Nanobody substitutions against a 4Fe-4S Mo/W bis-MGD-type domain-containing protein

The target is a 4Fe-4S Mo/W bis-MGD-type domain-containing protein.

Target sequence: MTVYKFTCIICPLSCDIEVKVENGEIKEIKGYTCPRGKEWAIEEIKNPKRVVMSVIKVKNGNMPTVSVKTTKPIPKTKIPELMKLLAEIEVEAPIKVGQIILENPLGLDTKIVATREVERA

Starting nanobody, numbered sequentially along the chain: EVQLLESGGGLVQPGGSLRLSCAASGRGIKLYDLAWFRQAPGKERELVSEIKHYGGTEYADSVKGRFTISRDNSKNTLYLQMNSLKPEDTAVYYCNARYVIESPGPNYWGQGTLVTVSS

Predicted complex (target, then binder):
């Protein structure tokens, strides 16, 4: 028996949803106030998603790397592949905060953006 | 910089097939969106098909179901399988690569390969 607890993000009510799972099957879902919150919690169990933070190489920068993040959560199962992709990327300085490095990595509905500035060396 | 060289063009009868290849050199193609364009005499260059760095594909309506784009990053090569060829497919076919890290990224073009479909 595993109990998952979520704070629903679908609407301003921020319901505290509790999902009980046994033998890979959902046994109980409670705490939701609308069907959308219930469906969201089920999807979160089936397809967990995370915002990913990492670093990429910088060419001709005052620092050799720049921190980056995804703009939207991506499936947890895609994280290892994303890390491999990011390790192969090199960007030219200068880099500004919020700069889009790559759109749709791995075909995912997200972007890789810089989270800090790197000046040209 | 990426250098692109097309091959596989030629003369073929209507209904026939050809497979075009585009060999890349200078850099690996992994971080490039790749495409085939074509230009018939007296007409503007048009997109035939595109294959994204992540493998997603798009096709012009006129070639859907007949043409298949593919890529082999380990061989640094882009392909276009052309089946059920029609006289209106006659054109010079160009390979295109666009670097995806910069927006807009640099574009590189091959010199083209002639495909003639004659009845």
């Amino acid at each position: 028996m595993t109990v998952y607890k979520f704070t629903c993000i679908i609407c301003p009510l921020s319901c505290d949803i509790e999902v009980k799972v046994e033998n890979g099957e959902i046994k109980e879902i409670k705490g939701y106030t609308c069907p959308r919150g219930k469906e969201w919690a089920i999807e979160e169990i089936k397809n967990p998603k995370r915002v990913v933070m990492s670093v990429i190489k910088v060419k001709n920068g005052n620092m050799p790397t720049v921190s980056v993040k995804t703009t939207k959560p991506i499936p947890k199962t895609k994280i290892p592949e994303l890390m491999k992709l990011l390790a192969e990327i090199e960007v030219e300085a200068p880099i500004k905060v919020g700069q889009i490095i790559l759109e749709n990595p791995l075909g995912l509905d997200t972007k890789i953006v810089a989270t800090r500035e790197v000046e040209r060396a | 910089e990426v250098q692109l060289l097309e091959s596989g063009g030629g003369l073929v009868q209507p209904g026939g097939s050809l497979r075009l290849s585009c060999a890349a050199s200078g850099r690996g193609i992994k971080l490039y969106d790749l495409a085939w364009f074509r230009q018939a005499p007296g007409k503007e260059r048009e997109l035939v098909s595109e294959i994204k760095h992540y493998g997603g594909t798009e096709y012009a309506d006129s070639v859907k179901g007949r043409f298949t784009i593919s890529r082999d990053n380990s061989k640094n090569t882009l392909y276009l399988q052309m089946n059920s060829l029609k006289p209106e497919d006659t054109a010079v076919y160009y390979c295109n690569a666009r670097y995806v890290i910069e927006s807009p990224g640099p574009n590189y073009w091959g010199q083209g390969t002639l495909v003639t479909v004659s009845s």

All structures and binding changes described here come from a computational model that evaluates predicted interfaces, and none is measured.

Trial 1. L31F, in CDR1 of the binder, is predicted to be strongly advantageous over the starting design. Leu31 only grazes target Leu85, Glu88 and Ile89, whereas Phe31 rests against all three, where a target helix gives way to a strand. The larger ring probably fills a partly hydrophobic patch that leucine hardly reaches. Binder His53, in CDR2, also gains a hydrogen bond to the backbone of target Glu103. This variant becomes the working design.

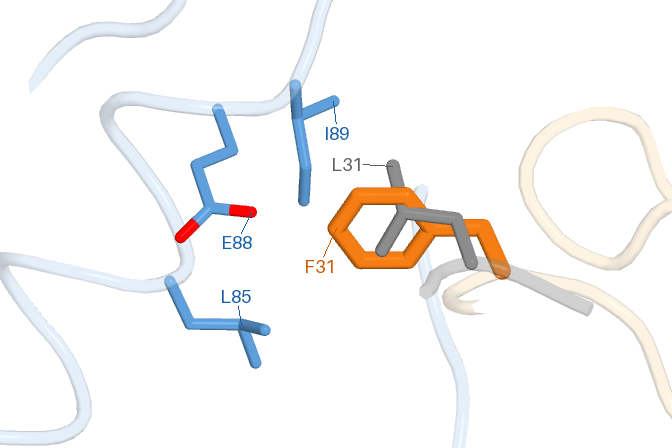
L31F beside target Leu85, Glu88 and Ile89, with the old side chain in gray, the new one in orange and target residues in blue. Only one of the repeated predictions is pictured each time, with dashes for its possible hydrogen bonds; a bond that most other predictions lack is treated as absent in the text.

Trial 2. Y54M, in CDR2, gives a far poorer predicted binder than the working design. Tyr54 lies against Asn104 and Gly107 in a target loop, and with methionine there the model cannot place the nanobody reliably. A flat, rigid ring may suit the exposed backbone around a glycine better than a flexible chain does. Tyr54 stays.

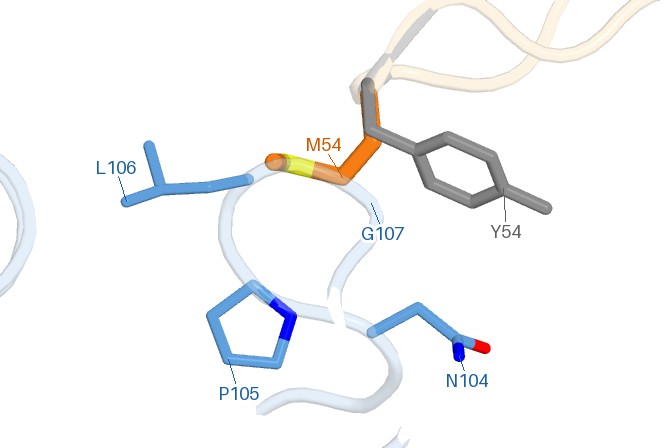
Y54M laid onto the earlier design's pose, with target Asn104, Pro105, Leu106 and Gly107.

Trial 3. The CDR3 substitution Y99F is predicted to be tolerated, with essentially no change. Tyr99 only brushes target Glu90, and Phe99, which lacks the hydroxyl, makes no consistent contact with the target. The hydroxyl therefore seems to contribute little at this edge of the interface. The working design keeps Tyr99.

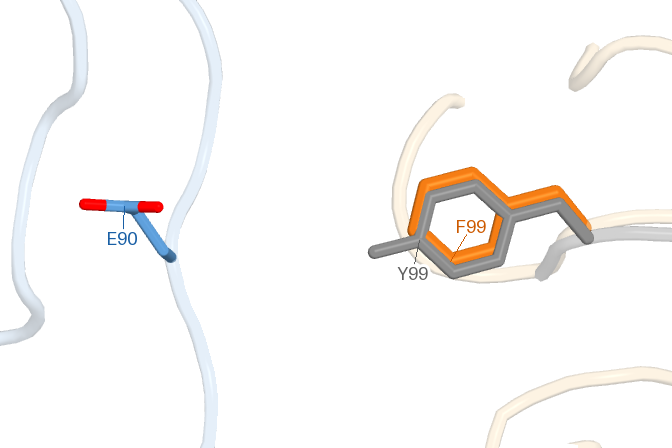
Y99F shown with target Glu90.

Trial 4. For F31R, the predicted effect is strongly negative. Phe31 covers target Leu85, Glu88 and Ile89, but the arginine variant has no dependable binding geometry. Although arginine could in principle pair with Glu88, it would also bring a charge next to two hydrophobic side chains and give up the ring's packing, which is a likely cost. Phe31 is retained.

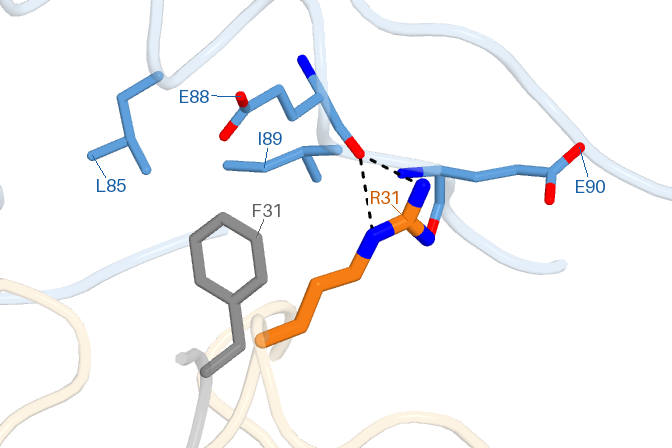
F31R shown with target Leu85, Glu88, Ile89 and Glu90.

Trial 5. V100W, in CDR3, is computed to be highly unfavorable. Binder Val100 sits against target Leu102, and no convincing complex emerges with tryptophan in its place. Both side chains are hydrophobic, so size or shape is the more plausible problem: the indole may not fit where binder His53 and Ile101 also meet that leucine. The working design is unchanged.

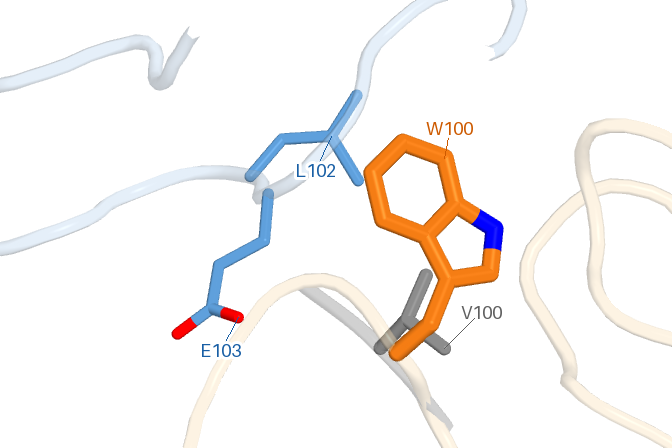
V100W laid onto the earlier design's pose, with target Leu102 and Glu103.

Trial 6. The pair Y54N/I101K is far inferior by the score. In the working design, Tyr54 contacts target Asn104 and Gly107, while binder Ile101 in CDR3 nestles against target Ile89 and Leu102. The variant's placement is too uncertain to assign new contacts. Asparagine removes the aromatic surface and lysine puts a charge into a hydrophobic contact, so either could be responsible. Neither is kept.

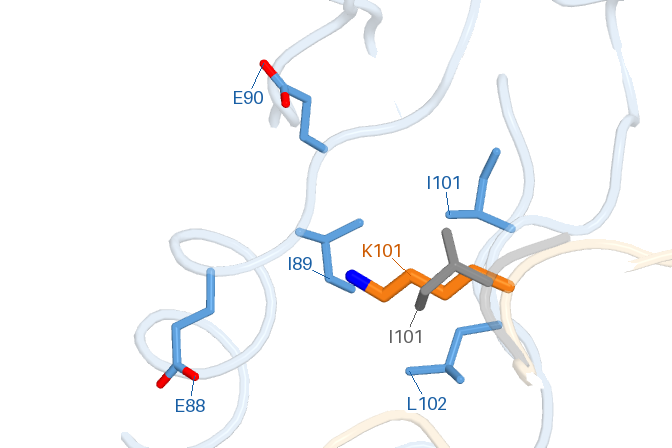
I101K laid onto the earlier design's pose, with target Glu88, Ile89, Glu90, Ile101 and Leu102.

Trial 7. F31V/Y54L is predicted to be severely damaging. It replaces the ring on target Leu85, Glu88 and Ile89, and the ring on target Asn104 and Gly107, with smaller aliphatic groups. The model then settles on no clear arrangement of the two proteins. The effects cannot be separated, but together with trials 1 and 2 the result suggests that hydrophobicity alone is not enough at these positions. Both aromatic residues stay.

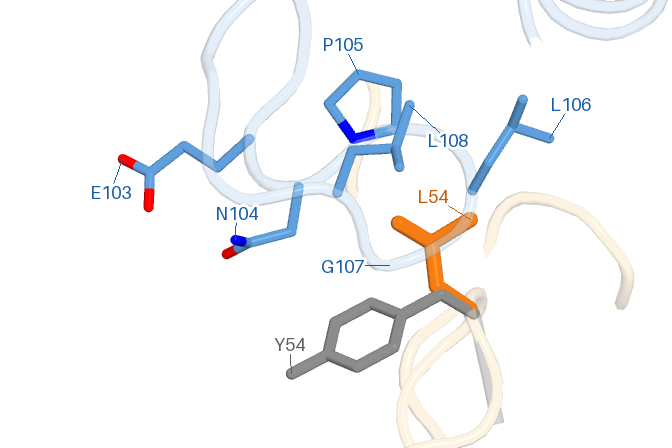
Y54L laid onto the earlier design's pose, with target Glu103, Asn104, Pro105, Leu106, Gly107 and Leu108.

Trial 8. Combining CDR2 and CDR3 changes in Y54R/E102I yields a much poorer predicted binder. Before the change, Tyr54 leans on target Asn104 and Gly107, and binder Glu102 makes only glancing contact with target Glu92. Afterward there is no trustworthy interface to inspect. Losing the tyrosine could be sufficient, as it is in trial 2, but a contribution from isoleucine cannot be excluded. The pair is discarded.

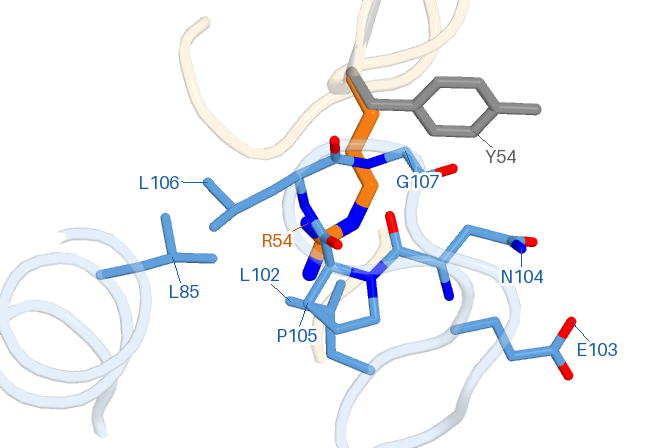
Y54R laid onto the earlier design's pose, with target Leu85 and the stretch from Leu102 to Gly107.

Trial 9. Y99W/I101L, both in CDR3, is computed to be favorable. Trp99 has no stable contact with the target, whereas Tyr99 lightly touches target Glu90. Leu101 meets target Ile89 and Leu102, just as isoleucine does. The contacts therefore do not explain the gain. Leucine's different branching might fit the hydrophobic surface better, or tryptophan might influence the loop's shape, but neither is tested alone. Both substitutions enter the working design.

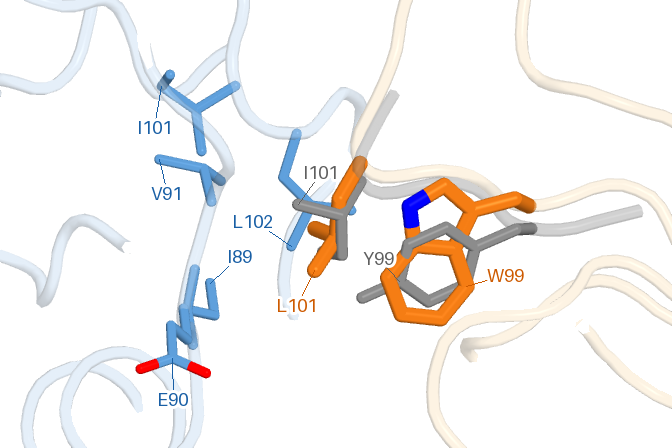
Y99W/I101L shown with target Ile89, Glu90, Val91, Ile101 and Leu102.

Trial 10. H53Y, in CDR2, has a negative predicted effect. His53 contacts target Leu102 and hydrogen-bonds to the backbone of target Glu103. Tyr53 keeps both interactions, and adds packing against Glu103 and a hydrogen bond to the backbone of target Asn104. Elsewhere, however, binder Tyr54 loses the contact it has with target Leu106 in the working design, and binder Val100 loses its contact with target Leu102. The larger ring seems to gain its own interactions at its neighbors' expense, so local gains can be misleading. His53 stays.

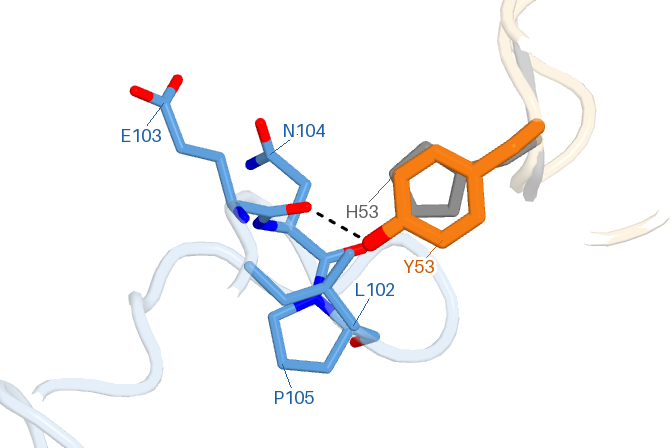
H53Y shown with target Leu102, Glu103, Asn104 and Pro105.

Trial 11. With K30Y in CDR1, the nanobody is markedly inferior by the score. Lys30 lies along target Glu88 and forms a salt bridge with it, while the tyrosine variant cannot be positioned with confidence. A neutral ring cannot replace that charge pairing, and its bulk may also be awkward beside the target helix. Lys30 is kept.

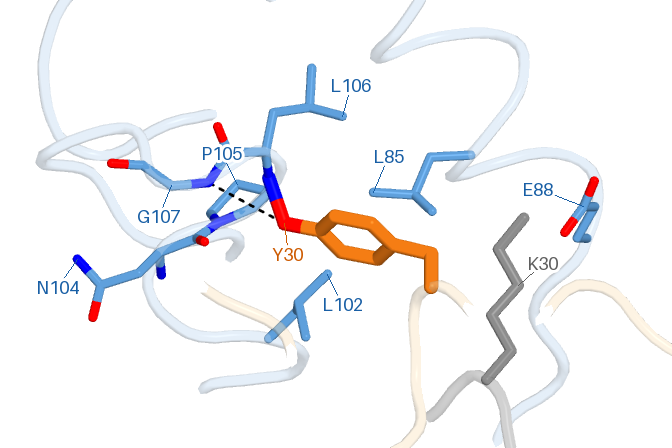
K30Y shown with target Leu85, Glu88, Leu102 and the stretch from Asn104 to Gly107.

Trial 12. S103T, in CDR3, is computed to be about neutral. Ser103 has no persistent target contact, and Thr103 just reaches target Ile100 and Glu103. The added methyl group apparently buries too little surface to matter at this peripheral position. The working design continues with serine.

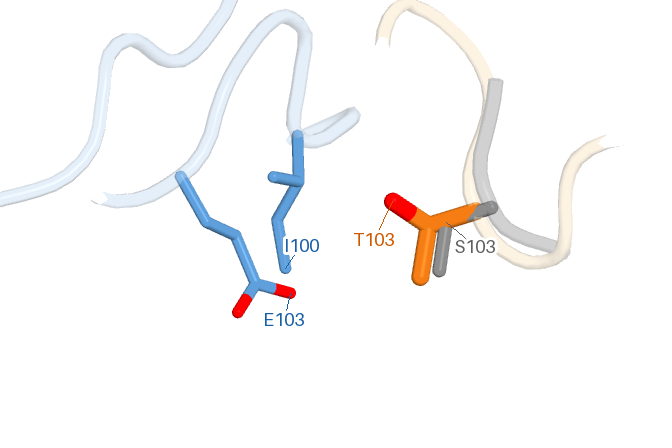
S103T shown with target Ile100 and Glu103.

Trial 13. K30N is predicted to be very damaging. The salt bridge from Lys30 to target Glu88 is no longer possible, and the model finds no well-defined complex. Asparagine is polar but shorter than lysine and uncharged. Because a small neutral residue fares as poorly as the bulky one in trial 11, the loss of lysine's charge and reach is a better shared explanation than crowding. Lys30 again remains.

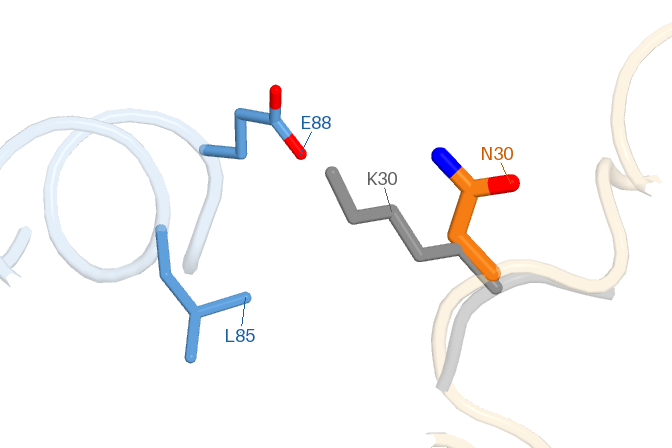
K30N shown with target Leu85 and Glu88.

Trial 14. The predicted effect of F31L/E102G is large and negative. In the working design, Phe31 packs against target Leu85, Glu88 and Ile89, and binder Glu102 only skims target Ile101. The variant has no reliable placement. Returning to leucine undoes the substitution of trial 1, which probably accounts for some of the loss, and glycine may also make CDR3 too flexible. Their shares are unknown, and neither is adopted.

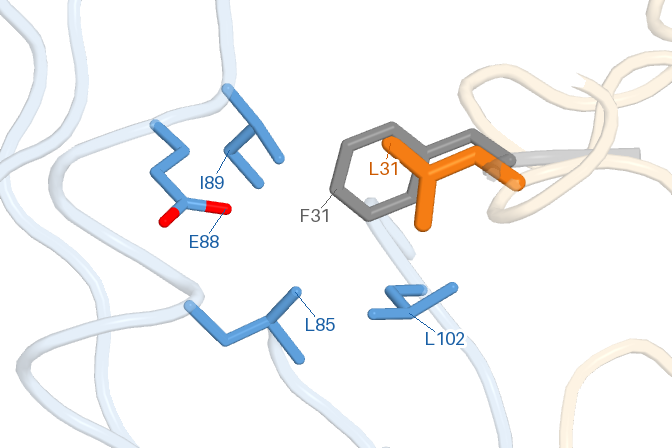
F31L shown with target Leu85, Glu88, Ile89 and Leu102.

Trial 15. E102Q makes a better predicted binder. Where binder Glu102 has only a marginal contact with target Ile101, Gln102 packs against target Val91 and Glu92 and hydrogen-bonds to the backbone of Glu92. Its own backbone also forms a hydrogen bond with the backbone of target Ile101. Glutamine is nearly the same size as glutamate, but is neutral and has a side chain that can donate hydrogen bonds. Removing a negative charge near Glu92 plausibly lets this part of CDR3 settle against the target's strands. Gln102 joins the working design.

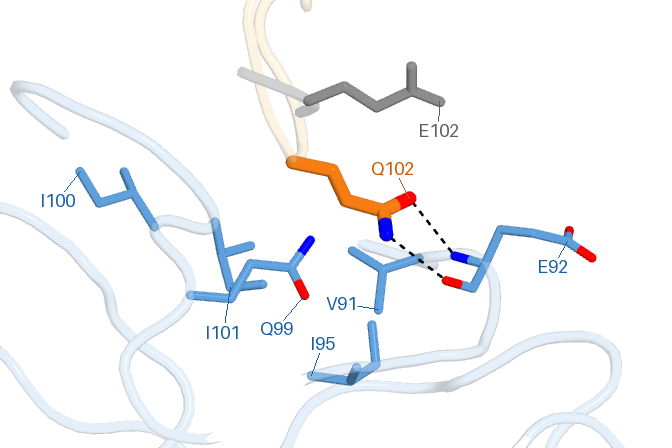
E102Q shown with target Val91, Glu92, Ile95, Gln99, Ile100 and Ile101.

Trial 16. F31Y/S103D is computed to be strongly unfavorable. Beforehand, Phe31 sits on target Leu85, Glu88 and Ile89, and binder Ser103 lightly touches target Ile100. The variant's binding geometry is unresolved. Tyrosine's hydroxyl may be hard to accommodate on the partly hydrophobic patch, and aspartate may be repelled by acidic target residues such as Glu103. The trial does not distinguish these possibilities, and the working design stands.

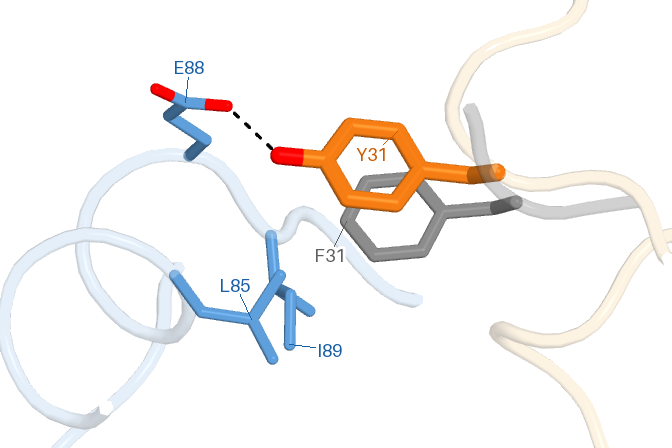
F31Y shown with target Leu85, Glu88 and Ile89.

The best design overall is the one from trial 15, which carries L31F/Y99W/I101L/E102Q. It is a far better predicted binder than the starting nanobody, and its interface is modelled with confidence.

Final sequence: EVQLLESGGGLVQPGGSLRLSCAASGRGIKFYDLAWFRQAPGKERELVSEIKHYGGTEYADSVKGRFTISRDNSKNTLYLQMNSLKPEDTAVYYCNARWVLQSPGPNYWGQGTLVTVSS

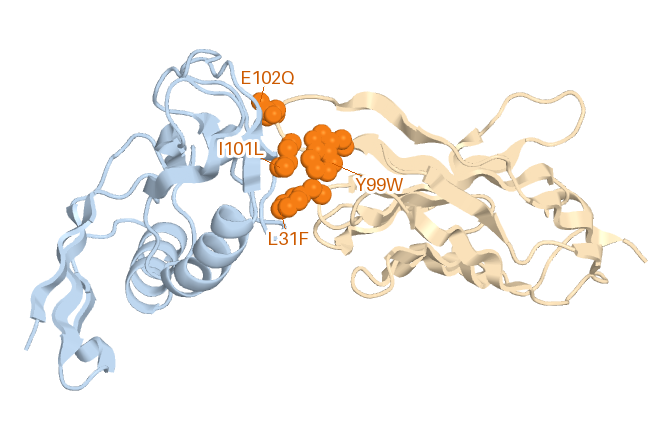
The whole final complex, with the target in pale blue, the binder in pale orange and the side chains that differ from the start as orange spheres.

For this target, the predictions favor a binder that covers the hydrophobic surface of target Leu85, Ile89 and Leu102 while accommodating the glutamates around it. In CDR1, that means a long, positively charged side chain at position 30, where lysine pairs with target Glu88, and a nonpolar aromatic ring at position 31. In CDR2, they favor histidine at position 53, touching target Leu102 and bonding to the backbone of target Glu103, and tyrosine at position 54, lying on the target loop at Asn104, Leu106 and Gly107.

In CDR3, the predictions favor modestly sized aliphatic residues, with Val100 on target Leu102 and Leu101 on target Ile89 and Leu102. Next to these they favor a neutral amide, Gln102, which makes hydrogen bonds to the target backbone. Binder positions 99 and 103 make little contact and tolerate the conservative changes tried singly, while Trp99 and Leu101 are supported as an improvement only as a pair.

The changes to avoid, by these predictions, are removing the charge at binder position 30, putting a charged or smaller aliphatic residue at 31, and giving up the ring at 54. Extra bulk at 53 or 100 is also disfavored, even when, as with Tyr53, the larger residue makes more contacts of its own.